# Side-chain swaps in a minibinder for a PadR-family regulator

The surface this binder covers spans helices, strands and loops, mixing exposed aromatic rings with a cluster of arginines and a glutamate. It belongs to a transcription regulator PadR N-terminal domain-containing protein from Actinomycetota.

Target sequence: MADERLRGNLEMLVLATLARGSAHGYALAEALRTASGGEFDVPEGSLYPALHRLERSGAITSEWVHDGRRRRVYAITAAGAAQLTRETGAWQRFADGVASTLAAPSIRPAVQGV

The binder has 81 residues and meets this surface with its second, third and fourth helices.

Starting binder: PDLDEVERELGEQFGAPENEVIGYFLENALDFVRKTGDAEEAAEWLKDEAENIRKMSKTAQVEHFAKSVERIADEIVARLA

Modelled complex:
């Protein structure tokens, strides 16, 4: 299901989005939906735990910001950028393997038809 | 008031160990109170976030989460304001 694939890659996609600019949680969810053409409808039950895990691992930081409203704003760290590079490379290699398998020539049968 | 104890008590009341979304909002609201001393402002942030949750989807489950976050806001004011 699409949710399982999003779940396994949500942290990478969060990092990719924050690499383009810091954001609070609602803006991040909107950015993910927009960038995916609506393919990724990120539920709150996945987004906020992912942010918590990324912050605990040091891949992102957060701070309270006042700009007329109180917001918790997230930003990618150098460690998060390195993680993003590794995971993007691994995903690209996987995607290339899938594409090659789907395009592979037919396997000829080894059947004896006398 | 002992903010660690309030966090533990509200976490138990709202099922935070099992509900990671609730745990996230509770932890951050009390982080704000620890840093600023302003429980009413933390509650206003929680109410704003409940509205953001409603914007993400219109399901009954989303409304349940949003209402839970609003109830946490009310409890924070009641205990700490």
């Amino acid at each position: 299901m699409a949710d399982e694939r999003l779940r396994g890659n949500l942290e990478m996609l969060v990092l990719a989005t924050l690499a383009r600019g810091s954001a609070h949680g609602y803006a991040l969810a909107e950015a993910l939906r927009t960038a995916s053409g609506g393919e990724f409808d990120v539920p709150e039950g996945s987004l906020y735990p992912a942010l918590h895990r990324l912050e605990r691992s040091g891949a992102i930081t957060s701070e309270w910001v006042h700009d007329g409203r109180r917001r918790r704003v997230y930003a990618i760290t150098a460690a998060g950028a390195a993680q993003l590079t590794r995971e993007t490379g691994a995903w690209q290699r996987f995607a290339d393997g899938v594409a090659s398998t789907l395009a592979a020539p037919s396997i000829r049968p080894a059947v004896q038809g006398v | 008031p002992d903010l660690d104890e309030v966090e533990r008590e509200l976490g138990e009341q709202f099922g935070a160990p099992e509900n990671e979304v609730i745990g996230y909002f509770l932890e951050n609201a009390l982080d704000f109170v620890r840093k600023t001393g302003d429980a009413e402002e933390a509650a206003e942030w929680l109410k704003d976030e409940a509205e953001n949750i409603r914007k993400m989807s219109k399901t009954a489950q989303v409304e349940h989460f949003a209402k839970s976050v609003e109830r946490i806001a009310d409890e924070i004011v009641a205990r700490l304001a």

All structures and outcomes here are computed rather than measured, so real binding may differ. Each variant is compared with the parent sequence, meaning the best design so far, and every swap is in the binder.

## F32L

What happens when leucine replaces this phenylalanine in helix 2?

Prediction: The swap is predicted to boost binding. F32 rests against target W64, while L32 touches both W64 and target R70, and binder K35 no longer sits near the like charge of target R72. The smaller hydrophobic group may fit this spot more easily. F32L is carried forward.

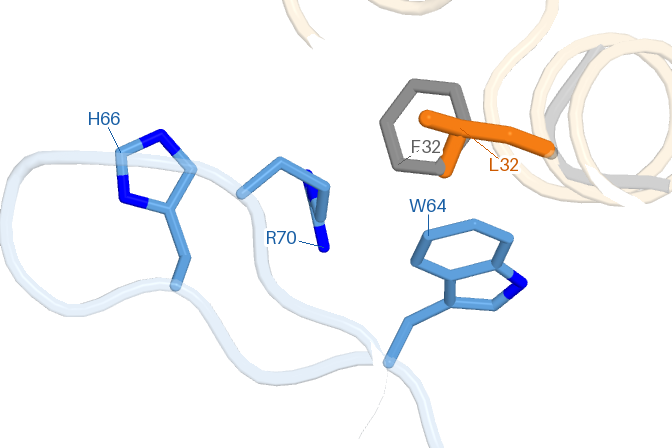
F32L, with the old side chain in gray, the new one in orange, and target W64, H66 and R70 in blue. Each close-up shows one of several predicted models, with close polar atoms joined by dashes; the discussion ignores those that don't recur across predictions.

## W45D

How does aspartate fare in place of this helix 3 tryptophan?

Prediction: It is strongly disfavored by the calculation. W45 lies against target W64 and R70, and with D45 the binder cannot be placed reliably. A short carboxylate probably cannot replace the broad ring surface that suits tryptophan and arginine neighbors. W45 stays.

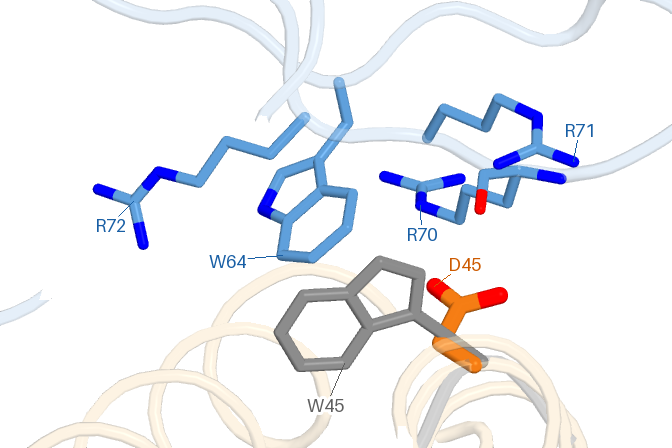
W45D beside target W64, R70, R71 and R72.

## L32Q

What does glutamine do at position 32?

Prediction: Predicted binding is greatly reduced. Q32 touches target W64 and R70 as leucine does, and binder E41 even gains a hydrogen bond to target H66, so the contacts alone do not explain the drop. Partly burying a polar amide may be costly. L32 stays.

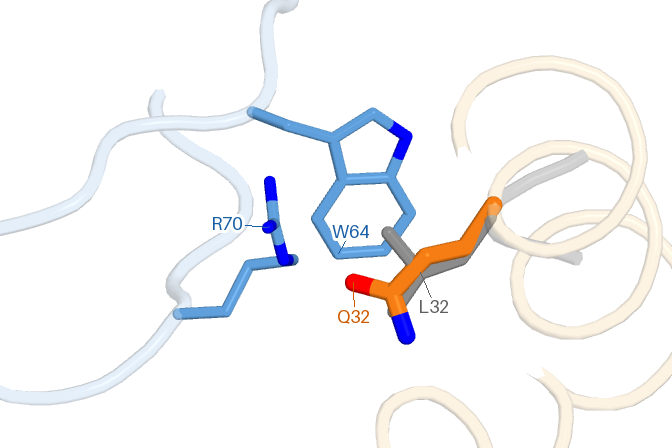
L32Q beside target W64 and R70.

## V21S + M56R

What follows from serine in helix 2 and arginine in helix 3?

Prediction: Predicted binding is essentially unchanged. V21 touches target G45 and P49, whereas S21 hydrogen-bonds to the backbone of target E44. R56 keeps methionine's contacts with target Y26 and A29, trades packing against E44 for a salt bridge, and bonds to the target's V42 backbone. The polar gains may just offset lost packing. Neither swap is kept.

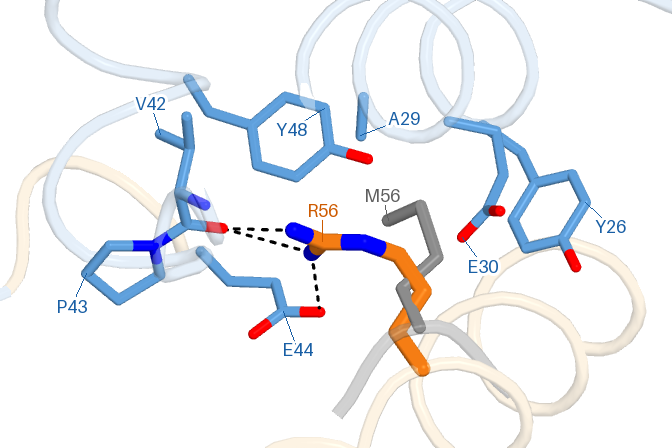
M56R among target Y26, A29, V42 and E44.

## D31Y

How does tyrosine compare with aspartate at this helix 2 site?

Prediction: Tyrosine is predicted to diminish binding sharply. D31 hydrogen-bonds to target W64 and forms a salt bridge with target R72, while Y31 yields no dependable model of the complex. Lost charge, added bulk or both could be responsible. D31 stays.

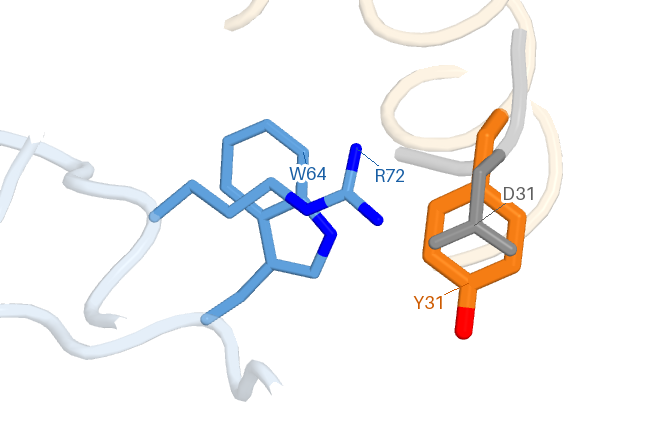
D31Y beside target W64 and R72.

## Y24I + N52D

What if helix 2 takes an isoleucine and helix 3 an aspartate?

Prediction: The pair is favored by the calculation. I24 gives up tyrosine's packing and hydrogen bond with target Y74, keeps target Y48 and H52, and adds P49. D52 still touches target Y26 and gains salt bridges with target R69 and R71. Binder V21 also reaches target Y48.

An acid plausibly suits those arginines, but neither swap is tested alone, so the credit belongs to the pair. Both join the parent sequence.

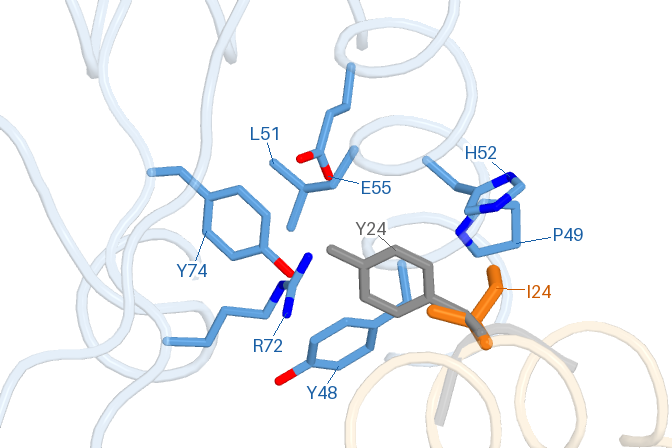
Y24I among target Y48, P49, H52 and Y74.

## V62A

What comes of trimming this helix 4 valine to alanine?

Prediction: The swap is predicted to be harmless. Either side chain only grazes target E44, so there seems little to gain or lose. V62 stays.

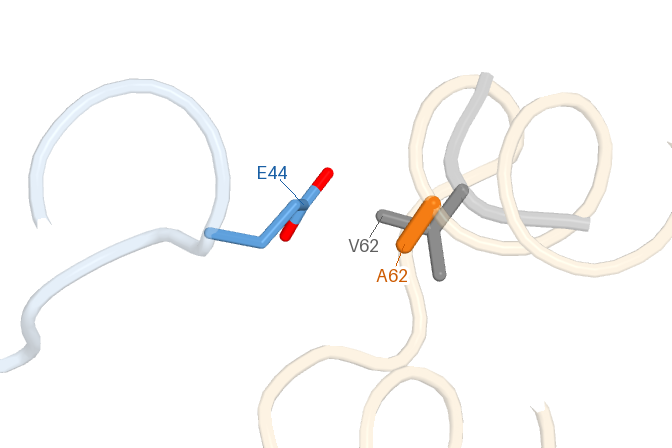
V62A near target E44.

## F65N

How does asparagine fare in place of this helix 4 phenylalanine?

Prediction: Predicted binding is improved. F65 leans against target E44, whereas N65 hydrogen-bonds to it, and an amide is probably a better partner for a carboxylate than a nonpolar ring is. Binder V21 shifts from target Y48 to E44, and binder M56 gains contact with target L47 and Y48. F65N is carried forward.

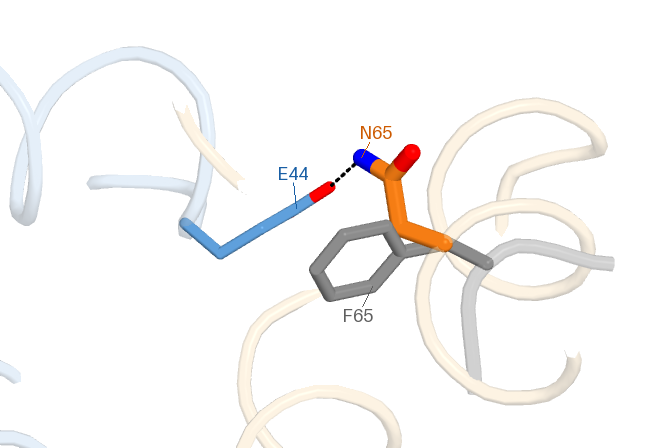
F65N beside target E44.

## N28Y + E49L

What do tyrosine in helix 2 and leucine in helix 3 do together?

Prediction: The calculation has no clear preference. Y28 keeps asparagine's contacts with target W64 and R72 and adds H52. L49 rests against target Y48, replacing glutamate's hydrogen bond. Binder F25 gains target E44 while binder I24 loses target Y48, so the changes may cancel. Neither swap is kept.

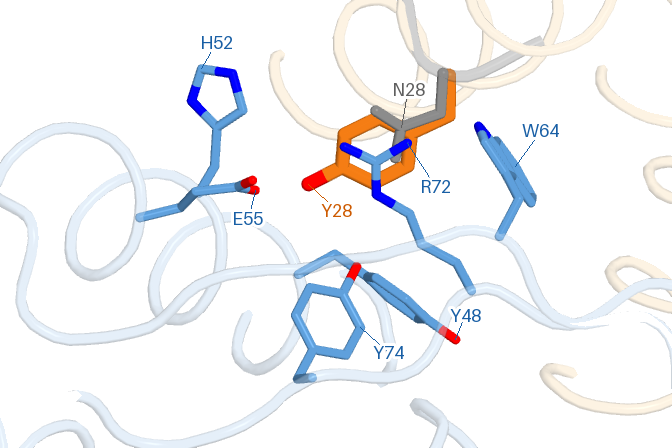
N28Y among target H52, W64 and R72.

## F25I

What happens when this helix 2 ring becomes isoleucine?

Prediction: Predicted binding stays about level. Both side chains touch target Y48, suggesting that a ring is not required. Binder V21, E49 and I53 gain packing against that tyrosine, while binder M56 loses target A29 and Y48, and binder V62 loses target E44. F25 stays.

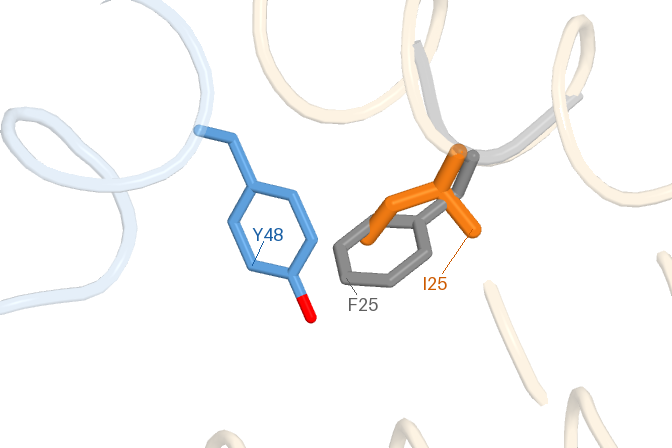
F25I beside target Y48.

## V62A again

How does this swap fare in the current parent sequence?

Prediction: It is again predicted to be harmless. V62 now rests against target E44, which alanine hardly reaches. Binder S57 gains contact with target P43, and binder V21 loses target G45. Valine's contact appears dispensable, but the swap is not adopted.

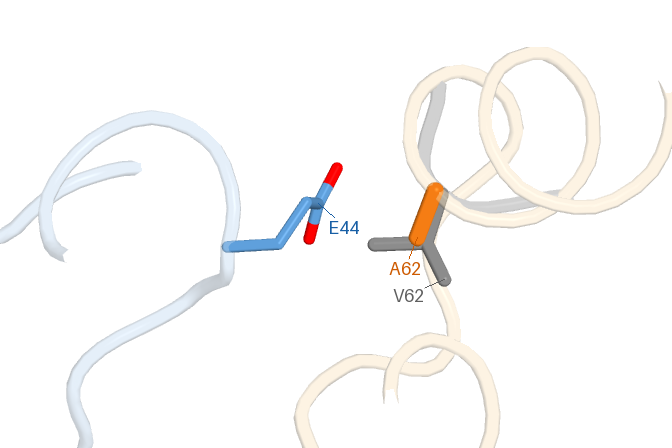
V62A near target E44.

## E49S

What is the effect of shortening this helix 3 glutamate to serine?

Prediction: The swap is neither favored nor disfavored by the calculation. E49 hydrogen-bonds to target Y48, while S49 finds no consistent partner. Binder V21, D48 and V62 lose packing with target G45, R69 and E44, respectively. The hydrogen bond may be worth little where water can replace it. E49 stays.

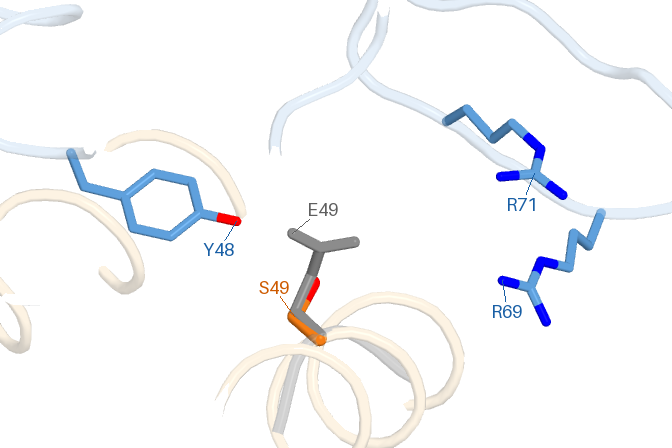
E49S near target Y48, R69 and R71.

## F25D

What does aspartate do at position 25?

Prediction: Aspartate is predicted to be harmful. It still touches target Y48, as binder V21 now does, but binder V21, M56 and V62 lose target G45, L47 and E44, respectively. Since isoleucine is tolerated, the likely cost is a charge against the tyrosine rather than the missing ring. F25 stays.

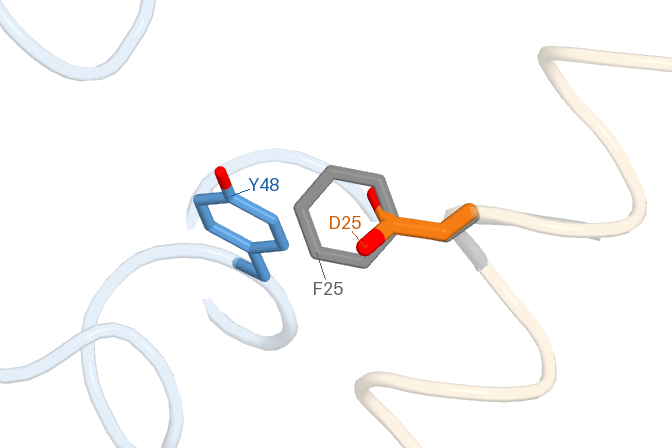
F25D beside target Y48.

## I53V

How does valine compare with isoleucine here in helix 3?

Prediction: Predicted binding is about the same. Both branched side chains lie against target E44, so isoleucine's extra carbon seems to add little. I53 stays.

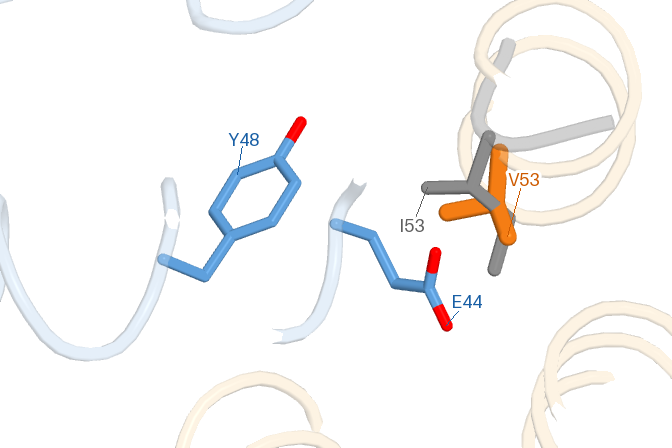
I53V near target E44 and Y48.

## E27H

What if histidine replaces this helix 2 glutamate?

Prediction: The change is predicted to be harmless. E27 hydrogen-bonds to target H52, whereas H27 makes no lasting contact, and binder I24 loses target P49. That bond appears to be optional. E27 stays.

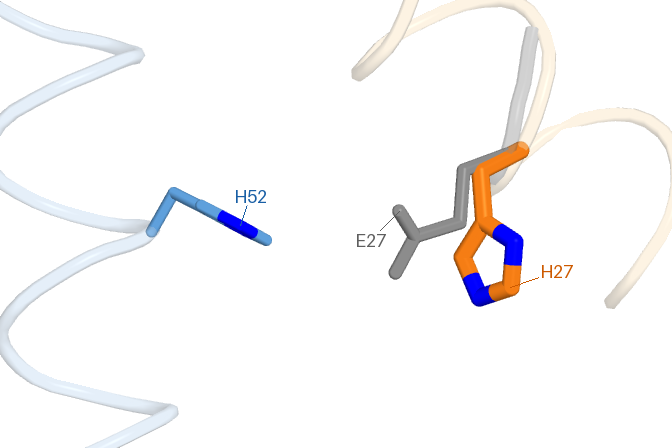
E27H near target H52.

## F25H + N28D

What follows from placing histidine and aspartate together in helix 2?

Prediction: Together they leave predicted binding about unchanged. H25 touches target Y48 as phenylalanine does. D28 keeps target W64 and R72 and adds a salt bridge to the arginine. Binder S57 takes over contact with target P43 from binder M56, while binder V21 and I24 lose target G45 and P49, respectively. One swap could be masking the other, and neither is kept.

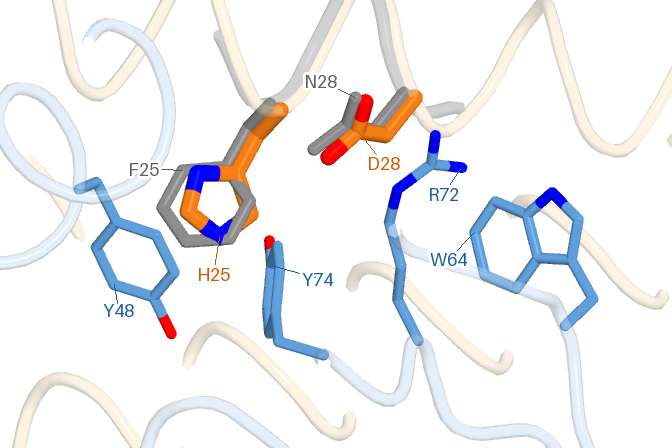
F25H + N28D among target Y48, W64, R72 and Y74.

## M56H

How does histidine fare in place of this helix 3 methionine?

Prediction: The calculation favors the two about equally. H56 keeps target Y26 and A29 but leaves P43, E44, L47 and Y48. Instead it lies against target R33 and hydrogen-bonds to target E30, R33, D41 and the V42 backbone. Binder E49 gains a salt bridge with target R69. As with arginine here, polar bonds may merely compensate for lost packing. M56 stays.

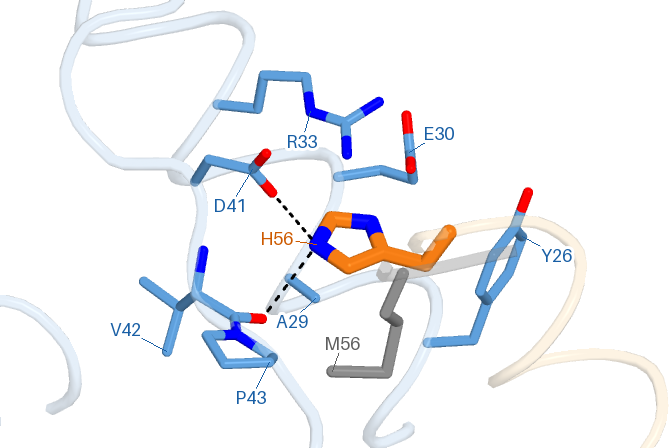
M56H among target Y26, A29, E30, R33, D41 and V42.

## E20V

What happens when this helix 2 glutamate becomes valine?

Prediction: Predicted binding hardly moves. Both side chains rest against target P49, a contact that apparently needs no charge. E20 stays.

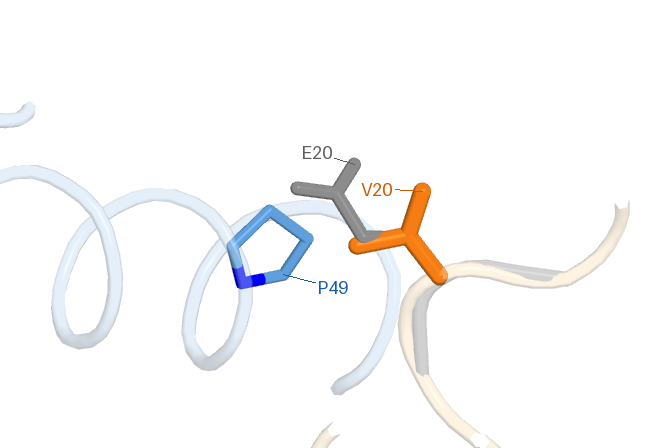
E20V beside target P49.

## V62M

What does the longer methionine do at position 62?

Prediction: It is predicted to be neither helpful nor harmful. M62 touches target E44 as valine does. Binder S57 gains contact with target P43 and a hydrogen bond to E44, while binder E49 loses its bond to target Y48. With alanine also tolerated, size seems to matter little here. V62 stays.

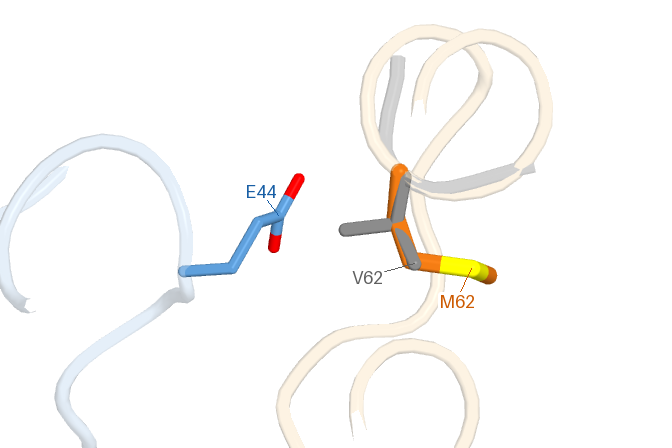
V62M beside target E44.

## What this target wants from a binder

The best design overall carries Y24I + F32L + N52D + F65N and is strongly favored by the calculation over the start, with a confidently modelled interface.

Final binder: PDLDEVERELGEQFGAPENEVIGIFLENALDLVRKTGDAEEAAEWLKDEAEDIRKMSKTAQVEHNAKSVERIADEIVARLA

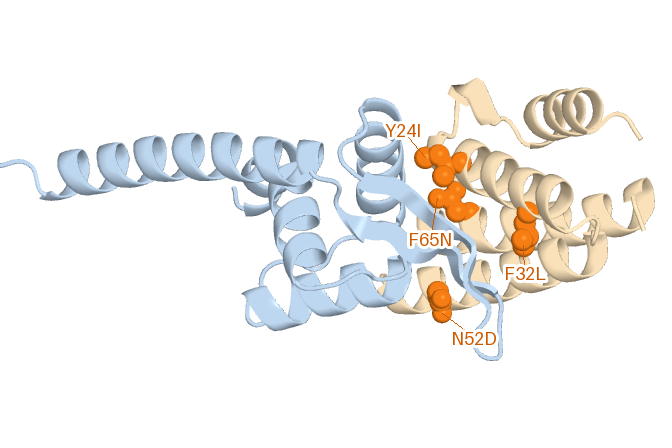
The final complex, with the target in pale blue, the binder in pale orange, and side chains that differ from the start as orange spheres.

The predictions depend most on the binder residues facing target W64, R70 and R72. They favor aspartate at 31, a compact hydrophobic leucine at 32 and the broad tryptophan ring at 45. Elsewhere they favor a hydrogen-bonding asparagine at 65 opposite target E44, and isoleucine at 24 combined with an aspartate at 52 that reaches target R69 and R71.

Binder positions 20, 27, 49, 53, 56 and 62 tolerate the swaps tried, as do 21 and 28 within paired swaps, and extra polar bonds do not by themselves improve predicted binding. Position 25 accepts phenylalanine or isoleucine against target Y48, or histidine alongside N28D. The predictions argue against aspartate at 25 and, most strongly, against tyrosine at 31, glutamine at 32 and aspartate at 45.